User: What surface does this minibinder cover on the helicase ATP-binding domain of the papaya ringspot virus polyprotein?

Target: EIAHSPEREFLVRGAVGSGKSTNLPFLLSKHGSVLLIEPTRPLCENVCKQLRGEPFHCNPTIRMRGLTAFGSTNITIMTSGFALHYYAHNIQQLRLFDFIIFDECHVIDSQAMAFYCLMEGNAIEKKILKVSATPPGREVEFSTQFPTKIVTE

Starting binder: DEDRELAVRILTRAYRRYRKEYKRLRRLAKRSPEAAEEARRVRRRMKMLAKALKELMTPEEWEAFKREYLN

Backbone model:
């Protein structure tokens, strides 16, 4: 559905525990390479663990400062800080991804916002998904100049 | 590092864009609670972006940025 849509940016809302942080990258990985941005290391590790287990049985790549573990599945998980600093020095490598997911977009995260601005300003043509588990309002911190399609789970 | 310098330029351009929008919204905020709310959001974006820029900039670049935009 999202993979075939003409829109570039999506806001995905859902209840806490709805599995958006795992189901969404899993389903999108069937259509292209996925970069999943988490605000913290524990969130990266938790999502990676869940994707390795039932029912997904994936082997994602996880990258953060001081840790890189490559996997066979076309899902890469990074902290926002690692992504900002790595891609500020390697901006062309973003071309390897078809989908970029900003998980927990309601969390105030200057590094994630800056990374988003870097992508937007460099004219990287990717589908960007912003995922929020809390009530509306705070996800507007990731405002964009492009139309955003809202998808509620 | 040419990529880093490009990243700083891109992010500084985004900062300028938000600053221009913030000034516009501040003028409207006197008559519009919606504009006042949006002005606060844009200001938060500017602060967050400046914080990230400081992390990527050399000390010389950061001092120049402060003189130009934060005085």
């Amino acid at each position: 559905e999202i993979a075939h849509s003409p829109e570039r940016e999506f806001l995905v809302r859902g209840a806490v525990g709805s599995g958006k942080s795992t189901n969404l990258p899993f389903l999108l990985s069937k259509h292209g390479s996925v970069l999943l941005i988490e605000p913290t290391r524990p969130l990266c590790e938790n999502v990676c663990k869940q994707l390795r287990g039932e029912p997904f049985h994936c082997n994602p790549t996880i990258r953060m400062r001081g840790l890189t573990a490559f996997g066979s599945t076309n899902i890469t998980i990074m902290t926002s800080g690692f992504a900002l600093h790595y891609y500020a020095h390697n901006i062309q490598q973003l071309r390897l991804f078809d989908f970029i997911i900003f998980d927990e977009c309601h969390v105030i995260d200057s590094q994630a916002m800056a990374f988003y601005c870097l992508m937007e300003g460099n004219a990287i043509e990717k589908k960007i998904l912003k995922v929020s588990a809390t009530p509306p309002g705070r996800e507007v911190e990731f405002s964009t100049q492009f139309p955003t399609k809202i998808v509620t789970e | 590092d040419e990529d880093r310098e490009l990243a700083v330029r891109i992010l500084t351009r985004a900062y300028r864009r938000y600053r221009k929008e913030y000034k516009r919204l501040r003028r409207l905020a006197k008559r519009s609670p919606e504009a006042a709310e949006e002005a606060r959001r844009v200001r938060r974006r500017m602060k967050m972006l400046a914080k990230a820029l400081k992390e990527l900039m050399t000390p010389e670049e950061w001092e120049a940025f402060k003189r130009e935009y934060l005085n």

Model: Two binder helices cover a largely nonpolar, helical patch that includes target L84, A88, M113, A114, C117 and L118. Around it lie the target's polar H85, H89, Q111 and E120, and a loop carrying E141. Every structure and binding effect here is a computed prediction rather than a measurement.

User: How does the binder take I10->V/A14->G? On its first helix, I10 rests against target L118, G121 and N122, and A14 against C117.

Model: The pair is predicted to be very harmful, and no reliable pose emerges. Both mutations remove nonpolar surface, and glycine may also loosen the helix.

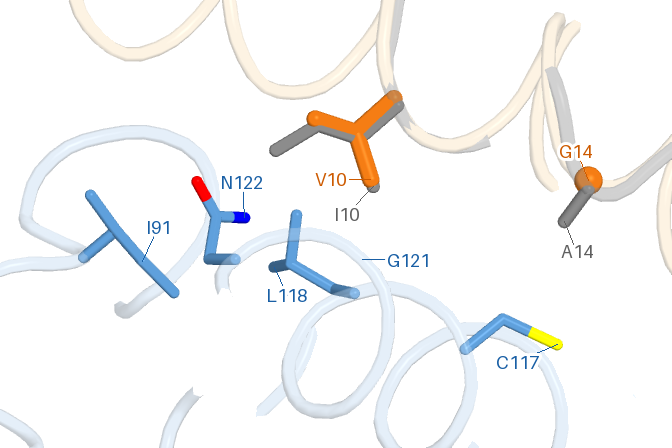
I10->V/A14->G near target C117, L118 and G121, with old side chains gray, new ones orange and target residues blue. In every panel, a dashed line is a polar contact in that particular model; the text follows the consensus of the predictions, so the two can differ.

User: What about R44->N/R45->Y, on the second helix? R44 forms a salt bridge with target E141, while R45 touches M113 and hydrogen-bonds to S143 and the V140 backbone.

Model: This is predicted to be harmless but no gain, so the starting design remains the incumbent, the best so far. N44 has no lasting contact, while Y45 lies against target M113 and E141 and hydrogen-bonds to the latter's backbone. The ring may make up for the lost salt bridge.

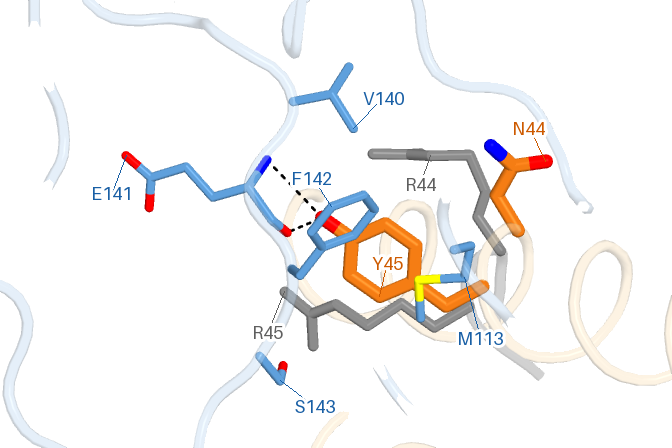
R44->N/R45->Y beside target M113 and E141.

User: And I10->F/R41->K? I10 sits by target L118, G121 and N122, and R41, on the second helix, touches V140.

Model: Binding is predicted to weaken sharply, and the binder's placement becomes uncertain. Lysine keeps the charge, so an oversized phenylalanine is the likelier cause, though this trial doesn't isolate it.

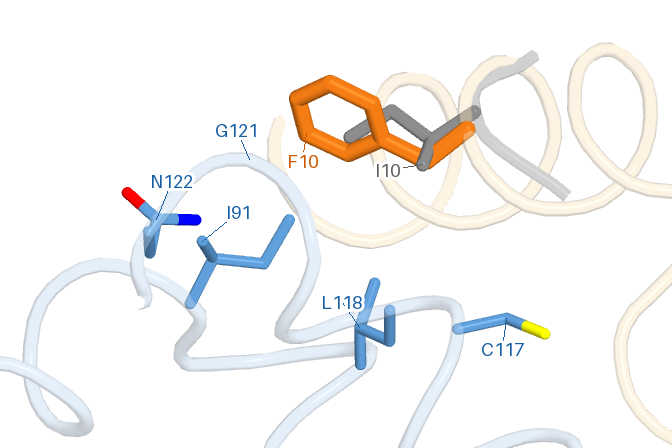
I10->F among target L118, G121 and N122.

User: What does A7->L/R44->Y do? A7, on the first helix, meets target A88, and R44 pairs with E141.

Model: It is predicted to impair binding. The binder shifts, with L7 against target L84 and H85 and Y44 against M113, while binder D3 and R4 let go of target H89. Leucine may need more room than the alanine site offers.

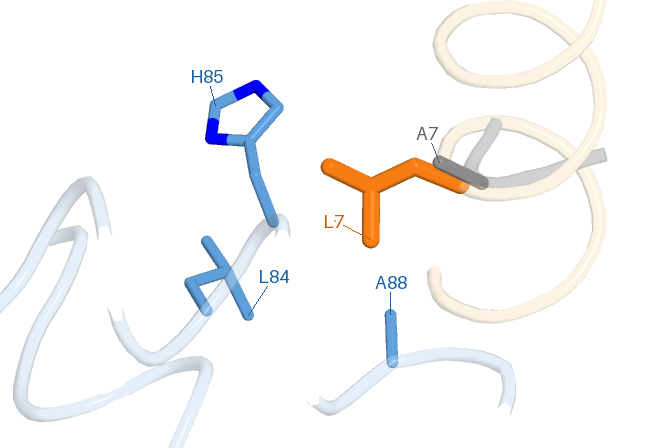
A7->L near target L84, H85 and A88, with the old binder overlaid on the new pose.

User: How about L6->Q/L11->T, on the first helix? L6 only grazes target N122, while L11 nestles against A114, C117 and L118.

Model: These mutations are predicted to weaken binding greatly, leaving no dependable pose. Small, polar threonine probably covers that nonpolar patch poorly, although the glutamine may contribute.

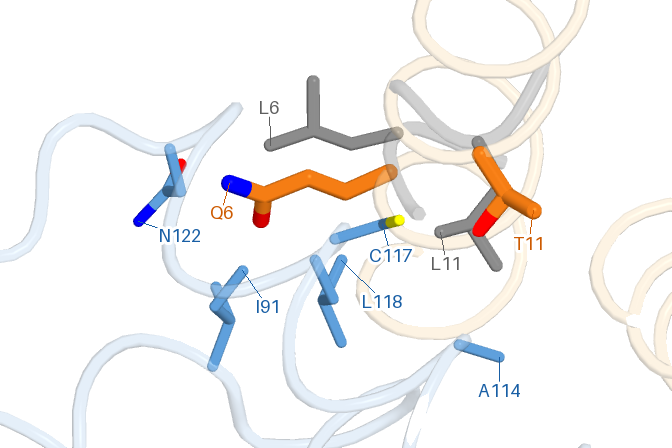
L6->Q/L11->T overlaid on the earlier pose, near target A114, C117, L118 and N122.

User: What happens with M48->L/A52->G, on the second helix? M48 contacts target I108, S110 and M113, and A52 brushes L84, S110 and A114.

Model: The pair is predicted to improve binding and is carried forward. Both positions keep their neighbours, and binder K51 and E55 now lean on target S110 and Q111 respectively, though binder R45 loses its bond to target V140. Less flexible leucine and smaller glycine may seat the helix more snugly.

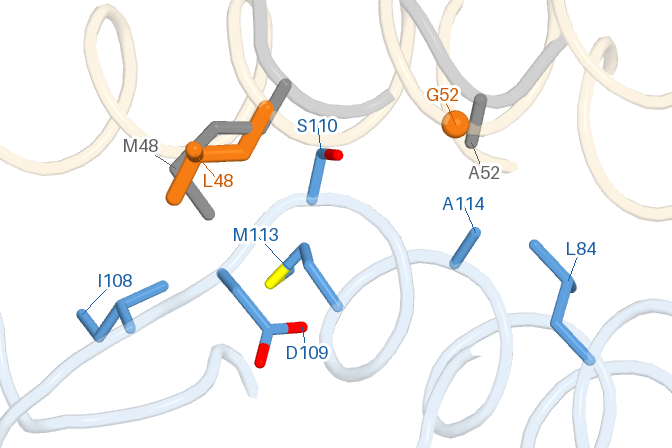
M48->L/A52->G facing target I108, S110, M113 and A114.

User: On that incumbent, what of I10->A/R41->L? I10 touches target L118 and G121, and R41 now has no stable partner.

Model: The change is predicted to be harmful. L41 reaches target V140, but A10 merely skims N122, and binder R4 loses its backbone bond to target A88. The added loop contact seems not to repay the loss of isoleucine's packing.

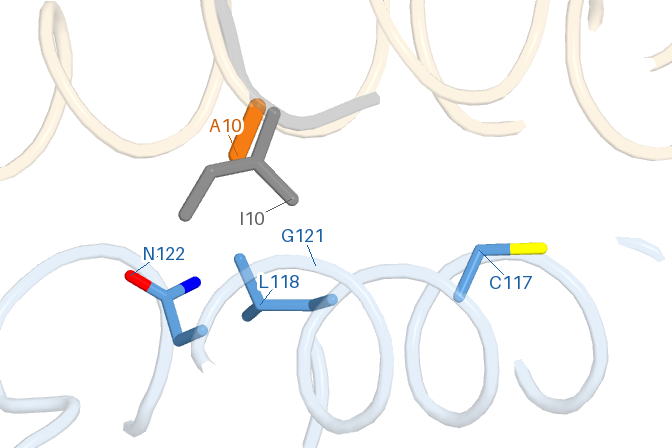
I10->A beside target L118, G121 and N122.

User: And R17->L/L48->S? R17, on the first helix, makes a salt bridge with target E120, and L48 covers I108, S110 and M113.

Model: This is predicted to impair binding severely. The binder docks differently, with L17 making no lasting contact and S48 hydrogen-bonding to the target's E141 backbone. Losing a charge pair and a nonpolar anchor together probably unseats it.

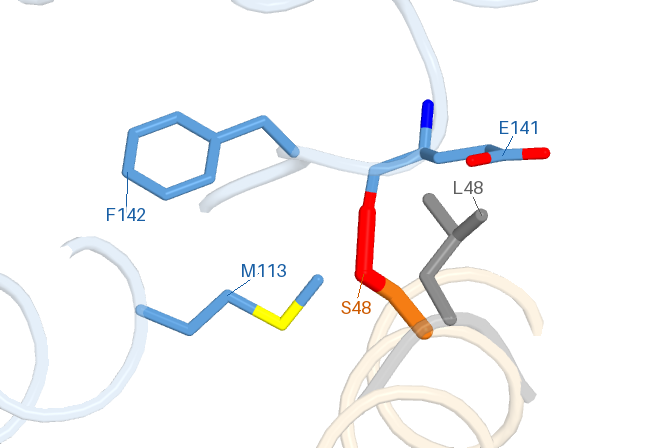
L48->S near target M113, E141 and F142, with the old binder overlaid on the new pose.

User: How does L28->E/R45->Y fare? L28, on the first helix, has no regular target contact, and R45 rests on target M113.

Model: It is predicted to strengthen binding, and both mutations join the incumbent. Y45 lies against target M113 and F142 and hydrogen-bonds to the E139 backbone, while binder L48 trades target I108 for D109. E28 stays out of the interface, which points to the tyrosine. Yet tyrosine brought no gain alongside R44->N, so its benefit may depend on context.

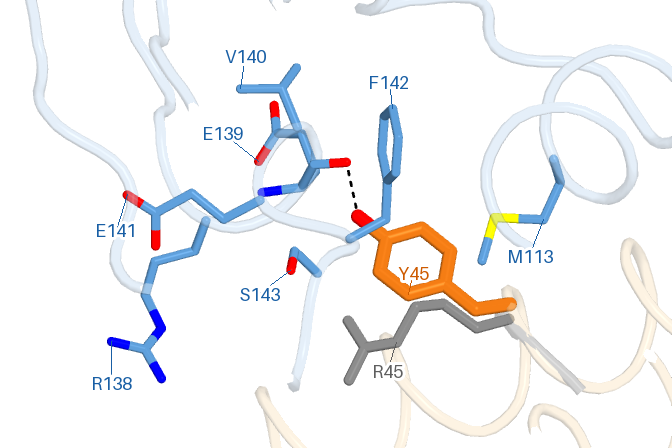
R45->Y beside target M113, E139 and F142.

User: What about A14->Q/L49->I? A14 touches target C117, and L49, on the second helix, meets A114 and C117.

Model: The combination is predicted to be very harmful. Q14 hydrogen-bonds to target E120 and the C117 backbone, and I49 contacts M113 and C117. Those contacts don't explain the loss, though glutamine may be crowded here.

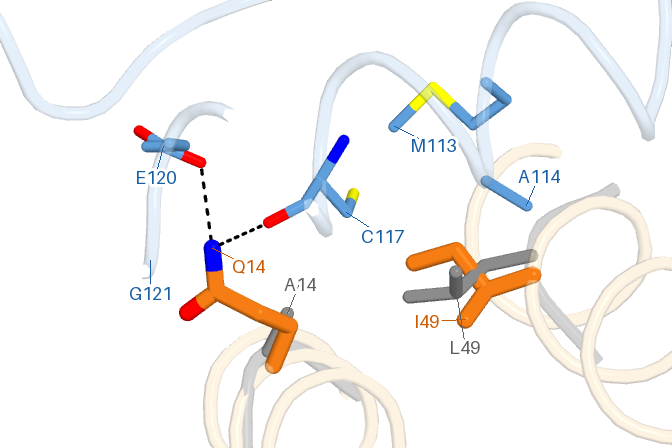
A14->Q/L49->I around target M113, C117 and E120.

User: And L49->I/K51->P? L49 lies on target A114 and C117, and K51 on S110.

Model: Predicted binding weakens drastically, with no trustworthy pose. Proline lacks the backbone hydrogen a helix needs, so it plausibly disrupts the second helix.

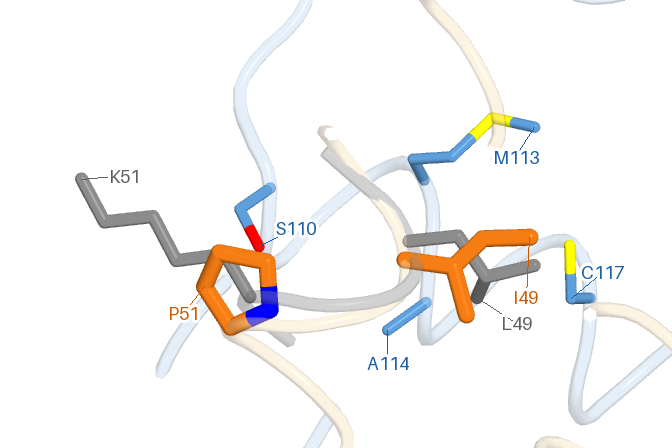
L49->I/K51->P near target S110, A114 and C117.

User: What comes of L48->V/L56->K? L48 touches target D109, S110 and M113, and L56, further along that helix, covers L84 and A88.

Model: Together they are predicted to impair binding badly, and the binder cannot be placed with confidence. Valine shortens one nonpolar contact and lysine brings charge to another, so either could be responsible.

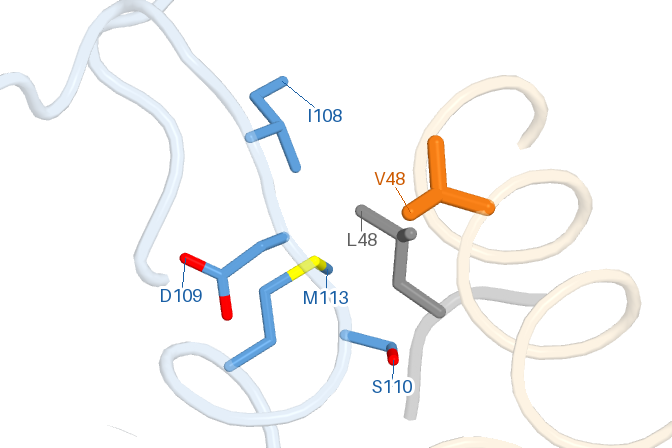
L48->V beside target D109, S110 and M113.

User: How about D3->T/L48->I? D3, early in the first helix, leans on target H89, and L48 on D109, S110 and M113.

Model: This trial is predicted to be highly harmful. In a different pose, I48 meets target M113, E141 and S143, and T3 only skims the area around H85. Isoleucine branches nearer the backbone and may fit leucine's site poorly, but losing D3 could also matter.

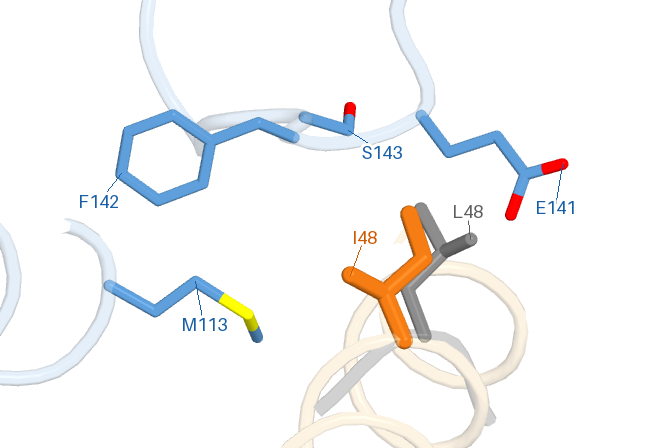
L48->I near target M113, E141 and S143, with the old binder overlaid on the new pose.

User: What does Y45->R/L48->R do? Both residues touch target M113, with Y45 also reaching F142 and E139, and L48 reaching D109 and S110.

Model: It is predicted to weaken binding greatly. The binder adopts another pose, where R45 hydrogen-bonds to the target's Q145 backbone and R48 makes only glancing contact. Arginine was tolerated at 45 earlier, so the charge at 48 is the stronger suspect.

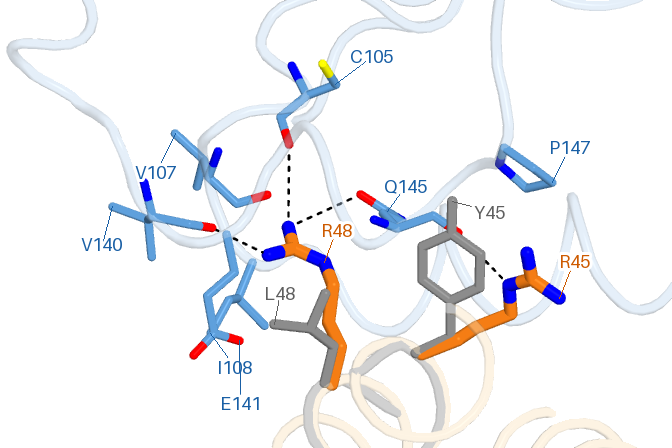
Y45->R/L48->R near target V140, E141 and Q145, with the old binder overlaid on the new pose.

User: And R17->H/G52->Y? R17 pairs with target E120 and touches Q145, while G52 lightly brushes L84, S110 and A114.

Model: The pair is predicted to be very harmful, yielding no reliable pose. Histidine is shorter and mostly neutral, so it probably forfeits the salt bridge, and tyrosine may not fit where glycine sits.

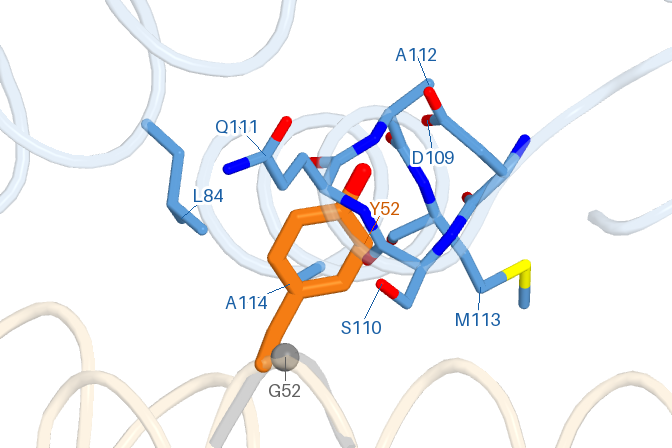
G52->Y overlaid on the earlier pose, near target L84, S110 and A114.

User: What about L11->I/L49->I? Both leucines contact target A114 and C117, and L11 also meets L118.

Model: These mutations are predicted to be helpful, and both are kept. I11 retains its partners, I49 trades target A114 for M113, and binder A7 gains contact with target L118. The reshaped side chains may fit the patch better. Since I49 is accommodated here, its two earlier losses more likely stem from A14->Q and K51->P.

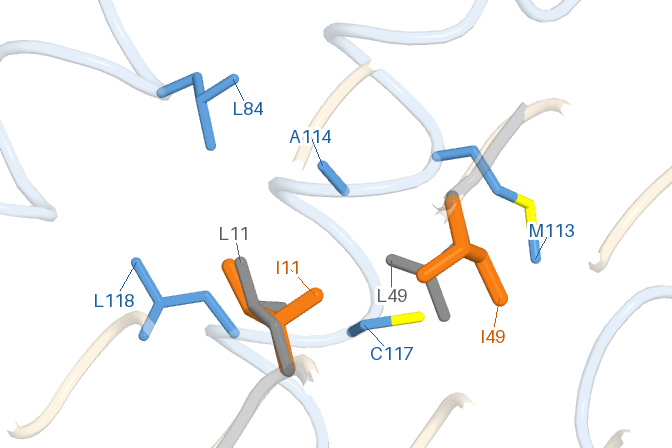
L11->I/L49->I against target M113, A114, C117 and L118.

User: Which design comes out best overall?

Model: The one carrying L11->I/L28->E/R45->Y/M48->L/L49->I/A52->G, which is predicted to bind far better than the start.

Final binder: DEDRELAVRIITRAYRRYRKEYKRLRREAKRSPEAAEEARRVRRYMKLIAKGLKELMTPEEWEAFKREYLN

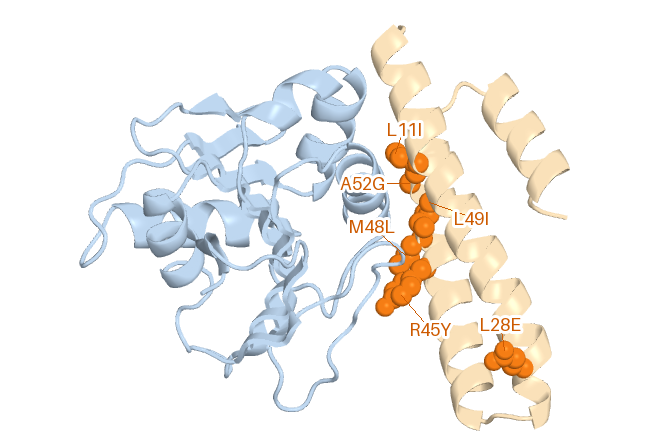
The final complex, with the target pale blue, the binder pale orange and side chains that differ from the start as orange spheres.

User: What does this target want from a binder?

Model: The predictions favor a closely fitted nonpolar core. Binder I10, I11 and I49 cover the target helix from M113 to G121, L48 sits by target S110 and M113, and L56 covers target L84 and A88. They also favor small residues at binder positions 7, 14 and 52. At the rim, the best design sets Y45 against target M113 and F142, pairs R17 with target E120, and keeps the untested E55 hydrogen-bonded to target H85 and Q111.

Because the mutations come in pairs, rules for single positions are inferences. Still, the predictions argue against enlarging the small residues, resizing binder I10, replacing L48 or R17, putting polar groups in the core, or placing proline in the second helix.